# Nanobody replacements against a Halanaerobiales protein

The target is a predicted metal-binding, possibly nucleic acid-binding protein from Halanaerobiales, or perhaps one domain of it: MEIDLSRLEETGSHGKISRQVDFPDISFRHEKLETPSPFKLELDIYSTKDSFVFSGILEGEILLTCSRCLEKFLHGIKLKIDEELMKNEIDDLSRVDLTSNLVEDILLSLPIKPVCSEDCKGLCSVCGHNLNEGDCGCNRESIDPRLAKLKEFYDKQ

The starting nanobody, numbered sequentially rather than by an antibody scheme, is: EVQLQASGGGLVQAGGSLRLSCAASRSSSGPFIMGWYRQAPGKQRELVASIGSLGYTIYPDSVKGRFAISRDNAENTVYLQMNSLKPEDTAVYYCNTRFSASQQFWGQGTQVTVSS

In silico complex, binder last:
Amino acid sequence: MEIDLSRLEETGSHGKISRQVDFPDISFRHEKLETPSPFKLELDIYSTKDSFVFSGILEGEILLTCSRCLEKFLHGIKLKIDEELMKNEIDDLSRVDLTSNLVEDILLSLPIKPVCSEDCKGLCSVCGHNLNEGDCGCNRESIDPRLAKLKEFYDKQ
Amino acid sequence: EVQLQASGGGLVQAGGSLRLSCAASRSSSGPFIMGWYRQAPGKQRELVASIGSLGYTIYPDSVKGRFAISRDNAENTVYLQMNSLKPEDTAVYYCNTRFSASQQFWGQGTQVTVSS
């Protein structure tokens, strides 16, 4: 996503952008993440003596995999964007690319262990059934025989 | 705080159709994922359909191809078109709005009964 800043070079200039942005190639922890719909970006751009300052909102949805049940789910994103680019580090003011900055902001907002719901029951440890779709009837509370013997000792006290 | 009202349930013969609707009272800016869930007697509540703010949809295999979720963002309303209904679709249907796993709101249910 490229922005033309050439008309904002003078210190004190102000610009606005409002657009839809696609992020086709996001990686998170070595996995590709899907963005099934464009994001909505609203930015104010301020030219300072030495930099451009970007302030605004990035909204959208990202498709994540639940760490408990492994089903895909939509995760909502609404981020306040605050970015600064130094003027002396910009090669071409007519083609300034913020994509990597915005992707980093998205990734920093993501949970380390995403879940589709706080009450997600996950997968059965015995048969792999998704317990949110109903109980499979497996016995998941079996006790190690060594621990069963210890429990029996306590119960006799 | 979001309040949700689901409507459109009823009794229908197998092979028939119903359209559910659910209006949300709160109009907040930002991502607002909506969905339909169902719960049959003696069973757990299960996802039926989910839709993102820009229209991306998710369906479990049990209803894929028969049910269609849609939304009207201007009215804050989500719809569920249910076609080719089967007796196993009999349940109380609930609508839901969600921003994250910890921030979600539920509507009152509407009964759907499919006779054989």
């Amino acid at each position: 996503m490229e922005i033309d800043l050439s008309r904002l070079e003078e210190t004190g200039s102000h610009g606005k952008i409002s657009r839809q942005v696609d992020f086709p190639d996001i990686s998170f922890r070595h996995e590709k993440l899907e963005t099934p719909s464009p994001f909505k970006l609203e930015l104010d751009i301020y030219s300072t003596k030495d930099s451009f300052v970007f302030s605004g909102i990035l909204e959208g949805e990202i498709l994540l995999t639940c760490s408990r049940c492994l089903e895909k789910f939509l995760h909502g994103i609404k981020l306040k964007i605050d970015e600064e680019l130094m003027k002396n580090e910009i090669d071409d003011l007519s083609r300034v690319d913020l994509t990597s900055n915005l992707v980093e902001d998205i990734l920093l907002s993501l949970p380390i262990k995403p879940v589709c719901s706080e009450d997600c029951k996950g997968l059965c440890s015995v048969c792999g059934h998704n317990l949110n779709e109903g109980d499979c009837g497996c016995n998941r509370e079996s006790i190690d025989p060594r621990l069963a013997k210890l429990k029996e000792f306590y119960d006799k006290q | 705080e979001v309040q949700l009202q689901a409507s459109g349930g009823g009794l229908v013969q197998a092979g028939g159709s119903l359209r559910l609707s659910c209006a949300a009272s709160r109009s907040s800016s930002g991502p607002f994922i909506m969905g339909w869930y169902r719960q049959a007697p003696g069973k757990q509540r299960e996802l039926v359909a989910s839709i993102g703010s820009l229209g991306y949809t998710i369906y479990p295999d049990s209803v894929k191809g028969r049910f269609a979720i849609s939304r009207d963002n201007a009215e804050n309303t989500v719809y569920l078109q249910m076609n080719s209904l089967k007796p196993e679709d009999t349940a109380v249907y609930y609508c839901n709005t969600r921003f994250s796993a910890s921030q979600q709101f539920w509507g009152q249910g509407t009964q759907v009964t499919v006779s054989s």

All structures and binding outcomes here are computed predictions, and none has been measured.

## 1. p.Ser100Val

The starting nanobody is the first parent, the design to beat. Its CDR3 residue Ser100 has no consistent target contact. Valine is expected to hurt greatly. No reliable binding pose emerges, and the contacts do not explain why.

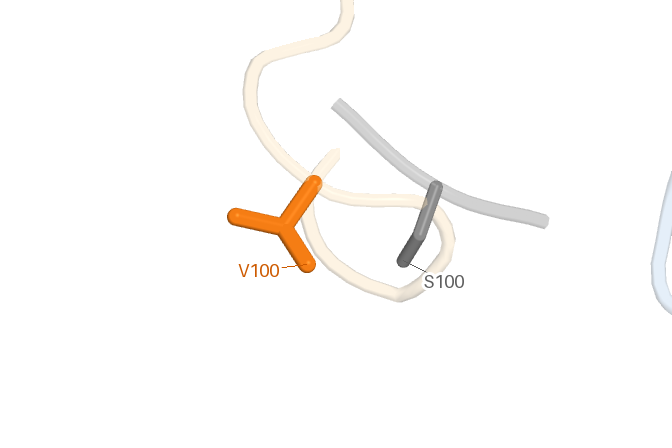
At p.Ser100Val no target residue is near enough to draw; close-ups show old side chains in gray, new ones in orange and target residues in blue. Dashes in these pictures mark polar contacts in a single prediction; some don't hold up in repeat predictions, and the text doesn't count them.

## 2. p.Ser29Asp/p.Ser100Val

The same valine now accompanies a replacement of CDR1 Ser29, which hydrogen-bonds to target Lys78. The pair is expected to hurt badly, again leaving the pose uncertain. Aspartate could complement lysine's positive charge, but it does not rescue Val100 here.

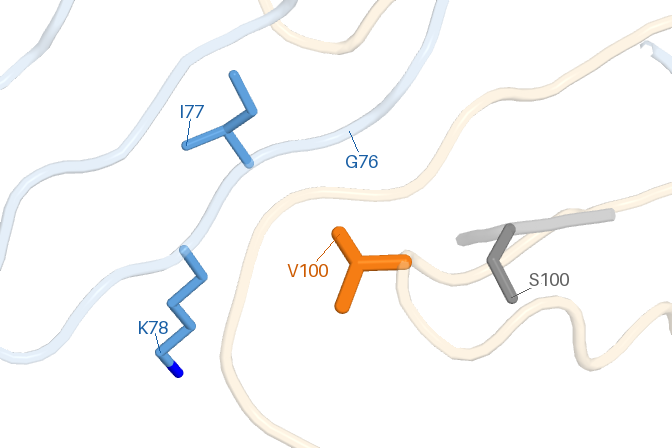
p.Ser100Val is overlaid on the parent's pose, with target Gly76, Ile77 and Lys78.

## 3. p.Pro31Ser/p.Tyr56Asp

CDR1 Pro31 rests against target Glu59, Gly76, Ile77 and Lys78, and CDR2 Tyr56 against target Pro36 and Leu74. Replacing both is expected to hurt severely. The variant has no dependable pose. Trading rings for small polar side chains probably sacrifices packing, though either replacement could be responsible.

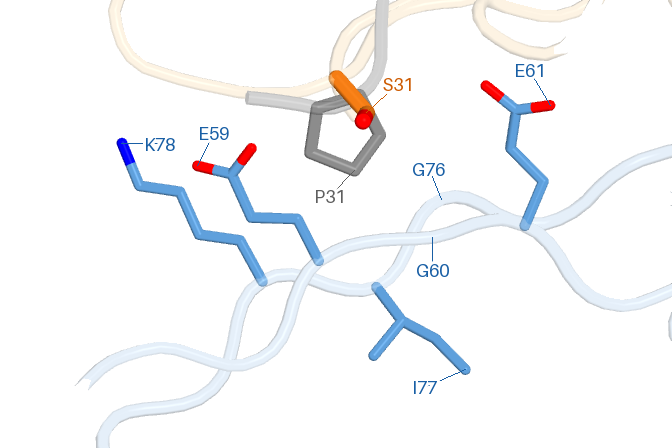
p.Pro31Ser is overlaid on the parent's pose, with target Glu59 to Glu61 and Gly76 to Lys78.

## 4. p.Ser29Asp/p.Leu54Tyr/p.Ser100Val/p.Ser102Gly

Two more replacements join the pair from trial 2. CDR2 Leu54 touches target Ser37 and Pro38, while CDR3 Ser102 touches target Glu118. Together the four are expected to help, and this variant becomes the parent.

Asp29 forms a salt bridge with target Lys78, despite the like charge of nearby Glu59. Tyr54 lies against target Ser37, Gly60 and Glu61, Val100 meets target Gly76 and Lys78, and Gly102 makes no steady contact. Elsewhere, Pro31 gains target Glu61 and Tyr56 gains target Leu63. Ser53 loses a hydrogen bond to target Glu61, Phe99 leaves target Lys78, and Ala101 leaves target Val115.

Since Asp29 and Val100 fared poorly as a pair, Tyr54, Gly102 or both probably let the loops settle differently.

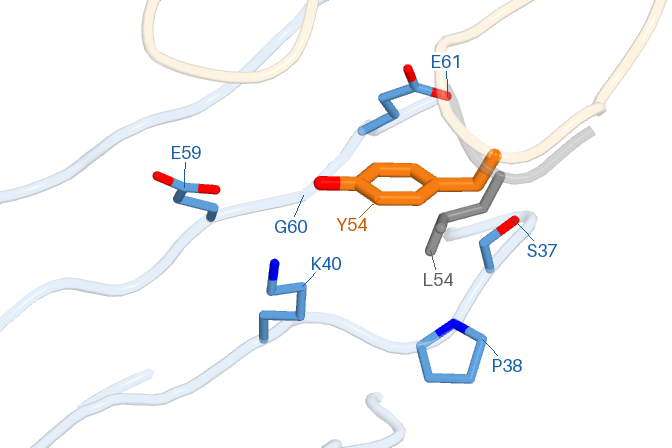
p.Leu54Tyr is shown with target Ser37, Pro38, Lys40 and Glu59 to Glu61.

## 5. p.Gly52Ser/p.Tyr56Arg

In CDR2, Gly52 grazes target Glu61 and Leu74, and Tyr56 covers target Pro36, Leu63 and Leu74. This combination is expected to hurt considerably. No convincing pose is found. Arginine may suit that nonpolar patch poorly, or serine may crowd a spot where glycine fits.

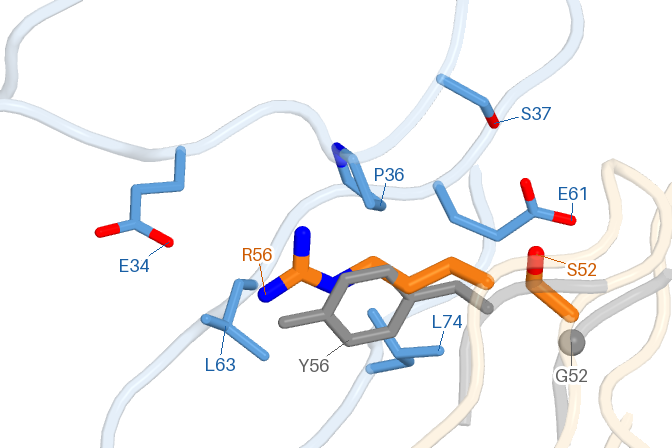
p.Gly52Ser/p.Tyr56Arg is shown with target Glu34, Pro36, Ser37, Glu61, Leu63 and Leu74.

## 6. p.Ser28Ile

Ser28, in CDR1, has no lasting contact with the target. Isoleucine is expected to hurt substantially. The pose becomes unreliable, with no lost side-chain contact to explain it, so the effect may run through loop shape.

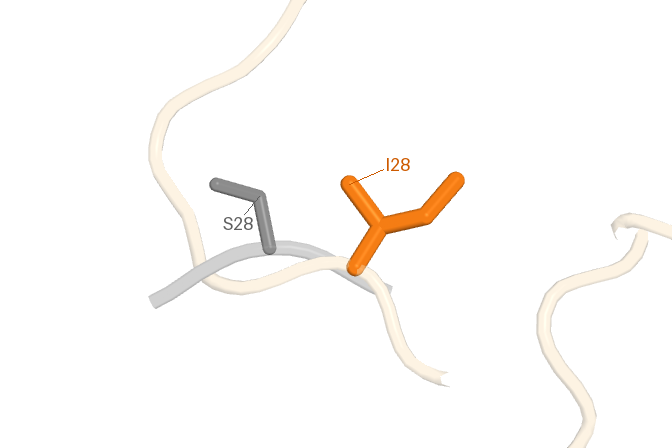
p.Ser28Ile is shown with no target residue in range.

## 7. p.Gln104Glu

CDR3 Gln104 only brushes target Ser117 and Glu118. Glutamate is expected to help, and it is carried forward in the new parent. Glu104 packs against target Ser117 and hydrogen-bonds both to it and to the backbone of Glu118. A carboxylate is a strong acceptor, which plausibly suits this loop's hydroxyl and backbone donors.

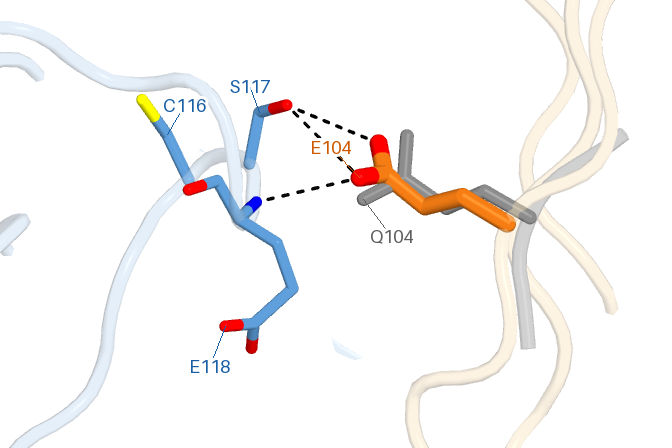
p.Gln104Glu is shown with target Cys116, Ser117 and Glu118.

## 8. p.Ser28Ile

This replacement returns on the updated parent, where Ser28 still has no steady target contact. It is expected to hurt a great deal. Ile28 gains no contact, and neighboring Asp29 loses its backbone hydrogen bond to target Lys78. A bulky, branched side chain may disturb CDR1 without touching the target itself.

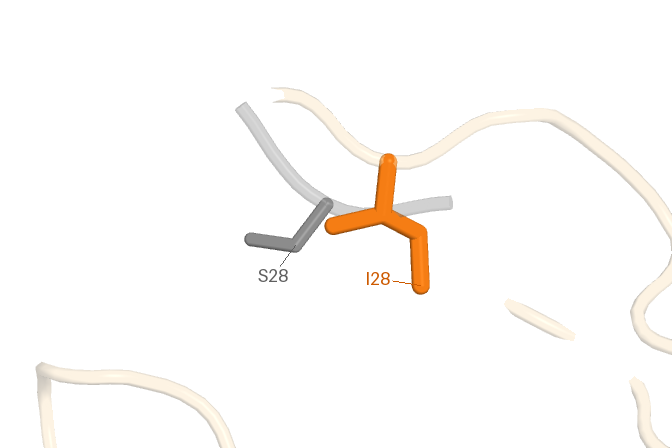
p.Ser28Ile is shown on the updated parent, with no target residue nearby.

## 9. p.Asp29Tyr/p.Tyr56Met

Asp29 holds target Lys78 through a salt bridge and a backbone hydrogen bond, while Tyr56 sits on target Pro36, Leu63 and Leu74. The double replacement is expected to hurt heavily. The complex cannot be placed with confidence. Losing the charge pair, the flat ring at 56, or both could account for this.

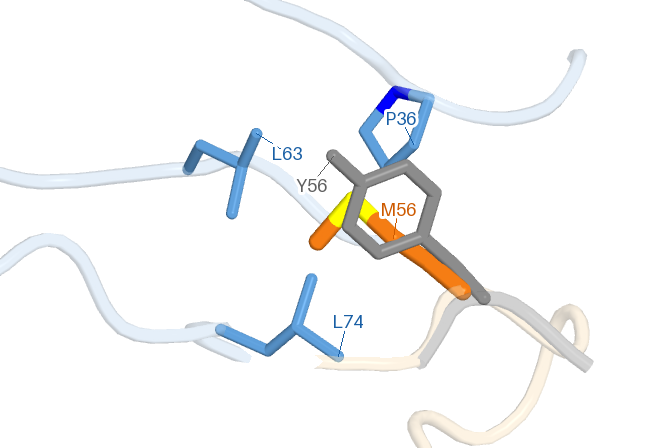
p.Tyr56Met is overlaid on the parent's pose, with target Pro36, Leu63 and Leu74.

## 10. p.Phe32Tyr

CDR1 Phe32 makes only glancing contact with target Glu61. Tyrosine is expected to make little difference, so the parent stays. The contact remains marginal, suggesting that the added hydroxyl finds no useful partner.

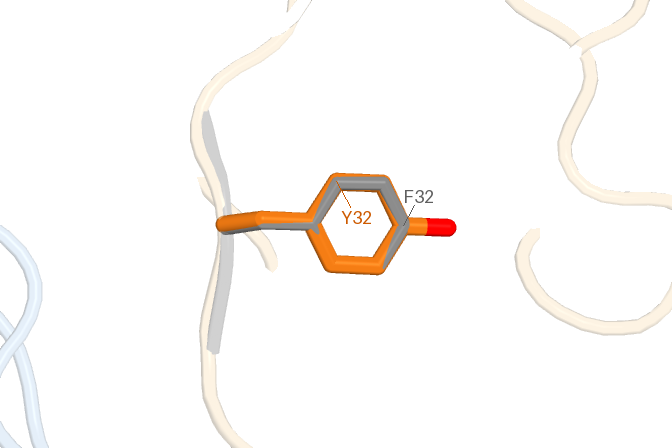
p.Phe32Tyr is shown with no target residue close enough to draw.

## 11. p.Asp29Tyr/p.Ile33Met/p.Ser53Asn/p.Arg98Phe

Asp29 pairs with target Lys78, and CDR1 Ile33 contacts target Glu61 and Leu74. CDR2 Ser53 makes a backbone hydrogen bond with target Glu61, while CDR3 Arg98 hydrogen-bonds to the backbone of target Val115 and Cys116. Changing all four is expected to hurt greatly. No trustworthy pose remains. Tyrosine cannot keep the salt bridge, nor phenylalanine arginine's side-chain hydrogen bonding, but no single cause can be isolated.

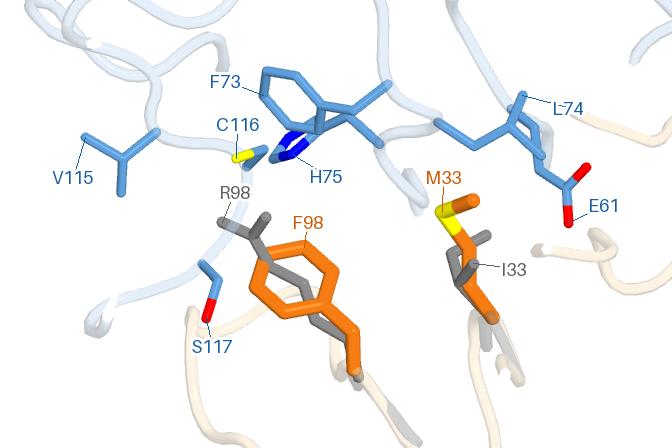
p.Ile33Met/p.Arg98Phe is overlaid on the parent's pose, with target Glu61, Phe73 to His75 and Val115 to Ser117.

## 12. p.Asp29Ser/p.Tyr54Leu

Two starting residues return, displacing Asp29 from target Lys78 and Tyr54 from target Ser37, Gly60 and Glu61. The reversal is expected to hurt sharply. The pose is no longer well defined. As in trial 1, Val100 is present without Asp29 and Tyr54, suggesting that it needs support from at least one of them.

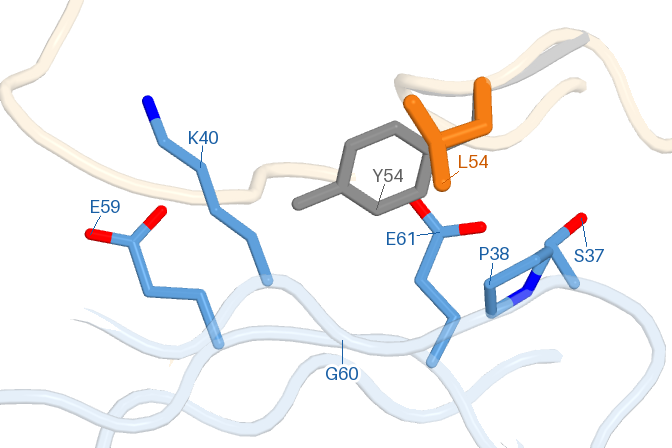
p.Tyr54Leu is shown with target Ser37, Pro38, Lys40 and Glu59 to Glu61.

## 13. p.Tyr56Trp

Tyr56 spans target Pro36, Leu63 and Leu74. Tryptophan, though also aromatic, is expected to hurt a lot. It keeps target Pro36 and Leu74 but loses Leu63, so this patch seems to select for shape as well as hydrophobicity.

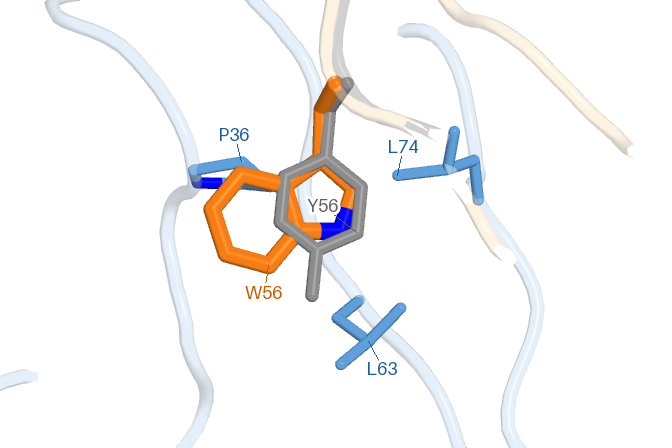
p.Tyr56Trp is shown with target Pro36, Leu63 and Leu74.

## 14. p.Asp29Leu

Here only Asp29, the salt-bridge partner of target Lys78, changes. Leucine is expected to hurt severely. The variant lacks a credible pose. Leucine is similar in size but nonpolar, which suggests that this parent relies on aspartate's charge or polarity.

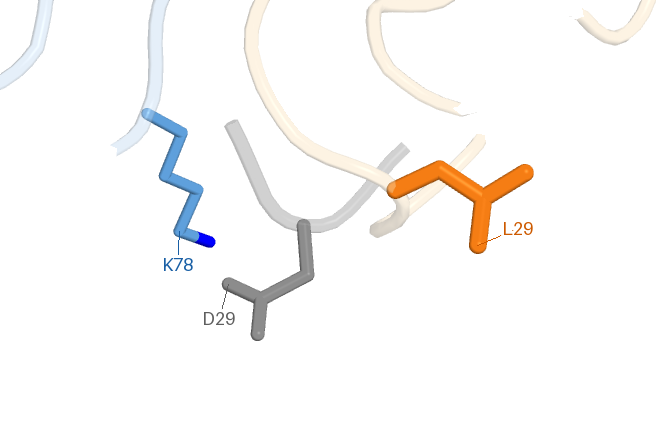
p.Asp29Leu is shown with target Lys78.

## 15. p.Phe32Tyr/p.Phe99Asp

Phe32 skims target Glu61, and CDR3 Phe99 no longer has a steady target contact. The two replacements are expected to help, and both enter the parent.

Tyr32 still only skims target Glu61, and Asp99 finds no consistent partner. Asp29 gains packing against target Lys78 but loses their backbone hydrogen bond, while Val100 leaves that lysine. Because Tyr32 alone changed little, the gain probably comes from Asp99, alone or with Tyr32. The contacts do not explain it.

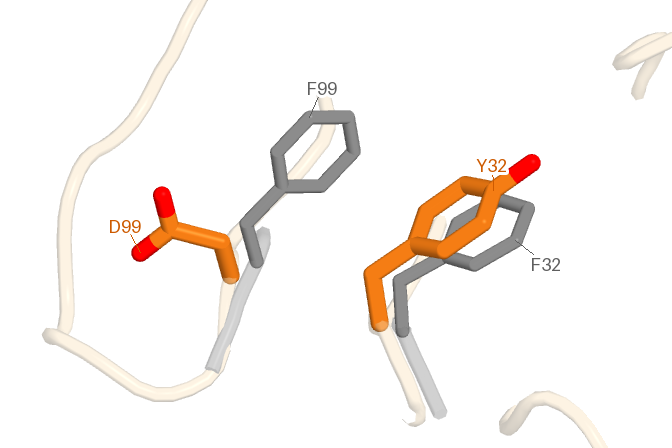
p.Phe32Tyr/p.Phe99Asp is shown with no target residue in range.

## 16. p.Ser53Asn/p.Glu104Asn

Ser53 has a backbone hydrogen bond with target Glu61, and Glu104 hydrogen-bonds to target Ser117 and Glu118. Asparagine at both positions is expected to hurt. Asn53 keeps its bond, but the shorter, neutral Asn104 hardly reaches its partners. Ile58 gains target Leu74, and Pro31 loses target Glu61. The lost bonds at 104 are the likelier cause, consistent with trial 7, although Asn53 may contribute.

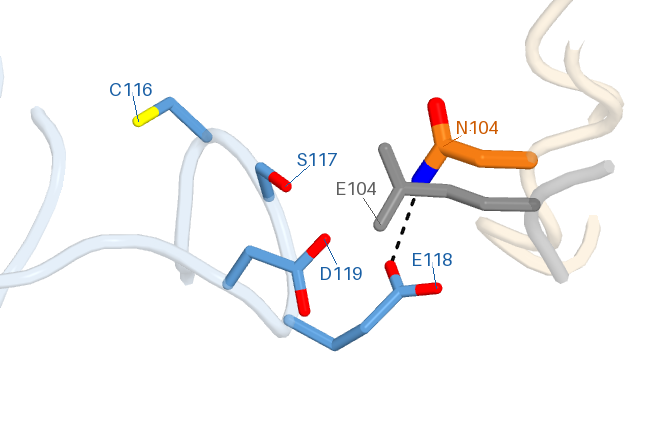
p.Glu104Asn is shown with target Cys116 to Asp119.

## 17. p.Ile33Phe

Ile33 nestles against target Leu74. Phenylalanine is expected to hurt badly. No reliable pose is obtained, perhaps because the larger, rigid ring cannot fit where isoleucine does.

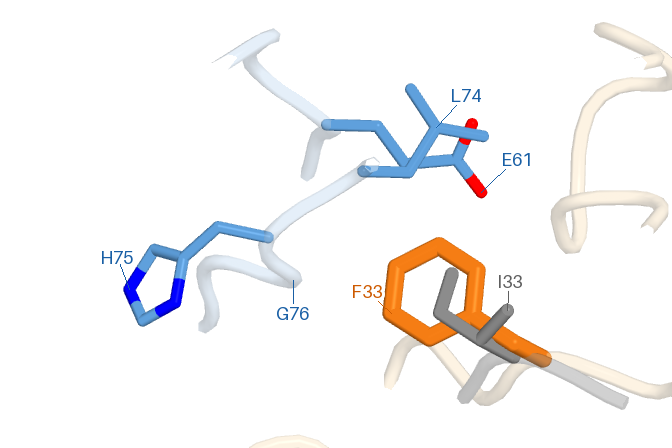
p.Ile33Phe is shown with target Glu61, Leu74, His75 and Gly76.

## What the predictions favor

The best design comes from trial 15 and carries p.Ser29Asp/p.Phe32Tyr/p.Leu54Tyr/p.Phe99Asp/p.Ser100Val/p.Ser102Gly/p.Gln104Glu. Its interface is confidently modelled, and it is predicted to bind far better than the starting nanobody.

Its sequence is: EVQLQASGGGLVQAGGSLRLSCAASRSSDGPYIMGWYRQAPGKQRELVASIGSYGYTIYPDSVKGRFAISRDNAENTVYLQMNSLKPEDTAVYYCNTRDVAGQEFWGQGTQVTVSS

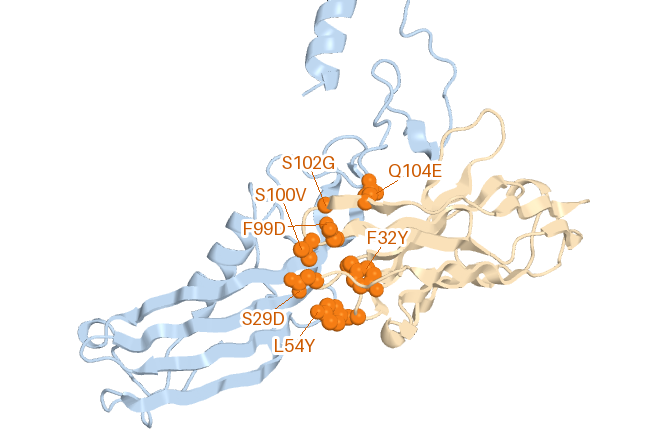
The final complex shows the target in pale blue, the nanobody in pale orange and side chains that differ from the start as orange spheres.

The predictions favor well-fitted packing on the target's strands. Nanobody Ile33 and Tyr56 meet target Leu74, with Tyr56 also covering Pro36 and Leu63, and nanobody Ile58 meets target Phe73. Nanobody Pro31 and Tyr54 lie over target Gly60 and Glu61, beside Ser53's backbone hydrogen bond. Val100 touches target Gly76 and Ile77, but is favored only in designs that also carry Asp29, Tyr54 and Gly102.

Around this packing, the models favor acidic nanobody side chains: Asp29 for target Lys78, and Glu104 for target Ser117 and the Glu118 backbone. Asp99 is favored alongside Tyr32, without a steady contact. The nanobody also holds the target's loop through Arg98 at the Val115 backbone, framework Arg45 in a salt bridge with Asp119, and framework Gln44 against Lys121, though none of these is tested alone.

The replacements to avoid, on these predictions, are isoleucine at nanobody position 28, a nonpolar residue at 29, phenylalanine at 33, tryptophan at 56 and, less certainly, a shorter, neutral side chain at 104.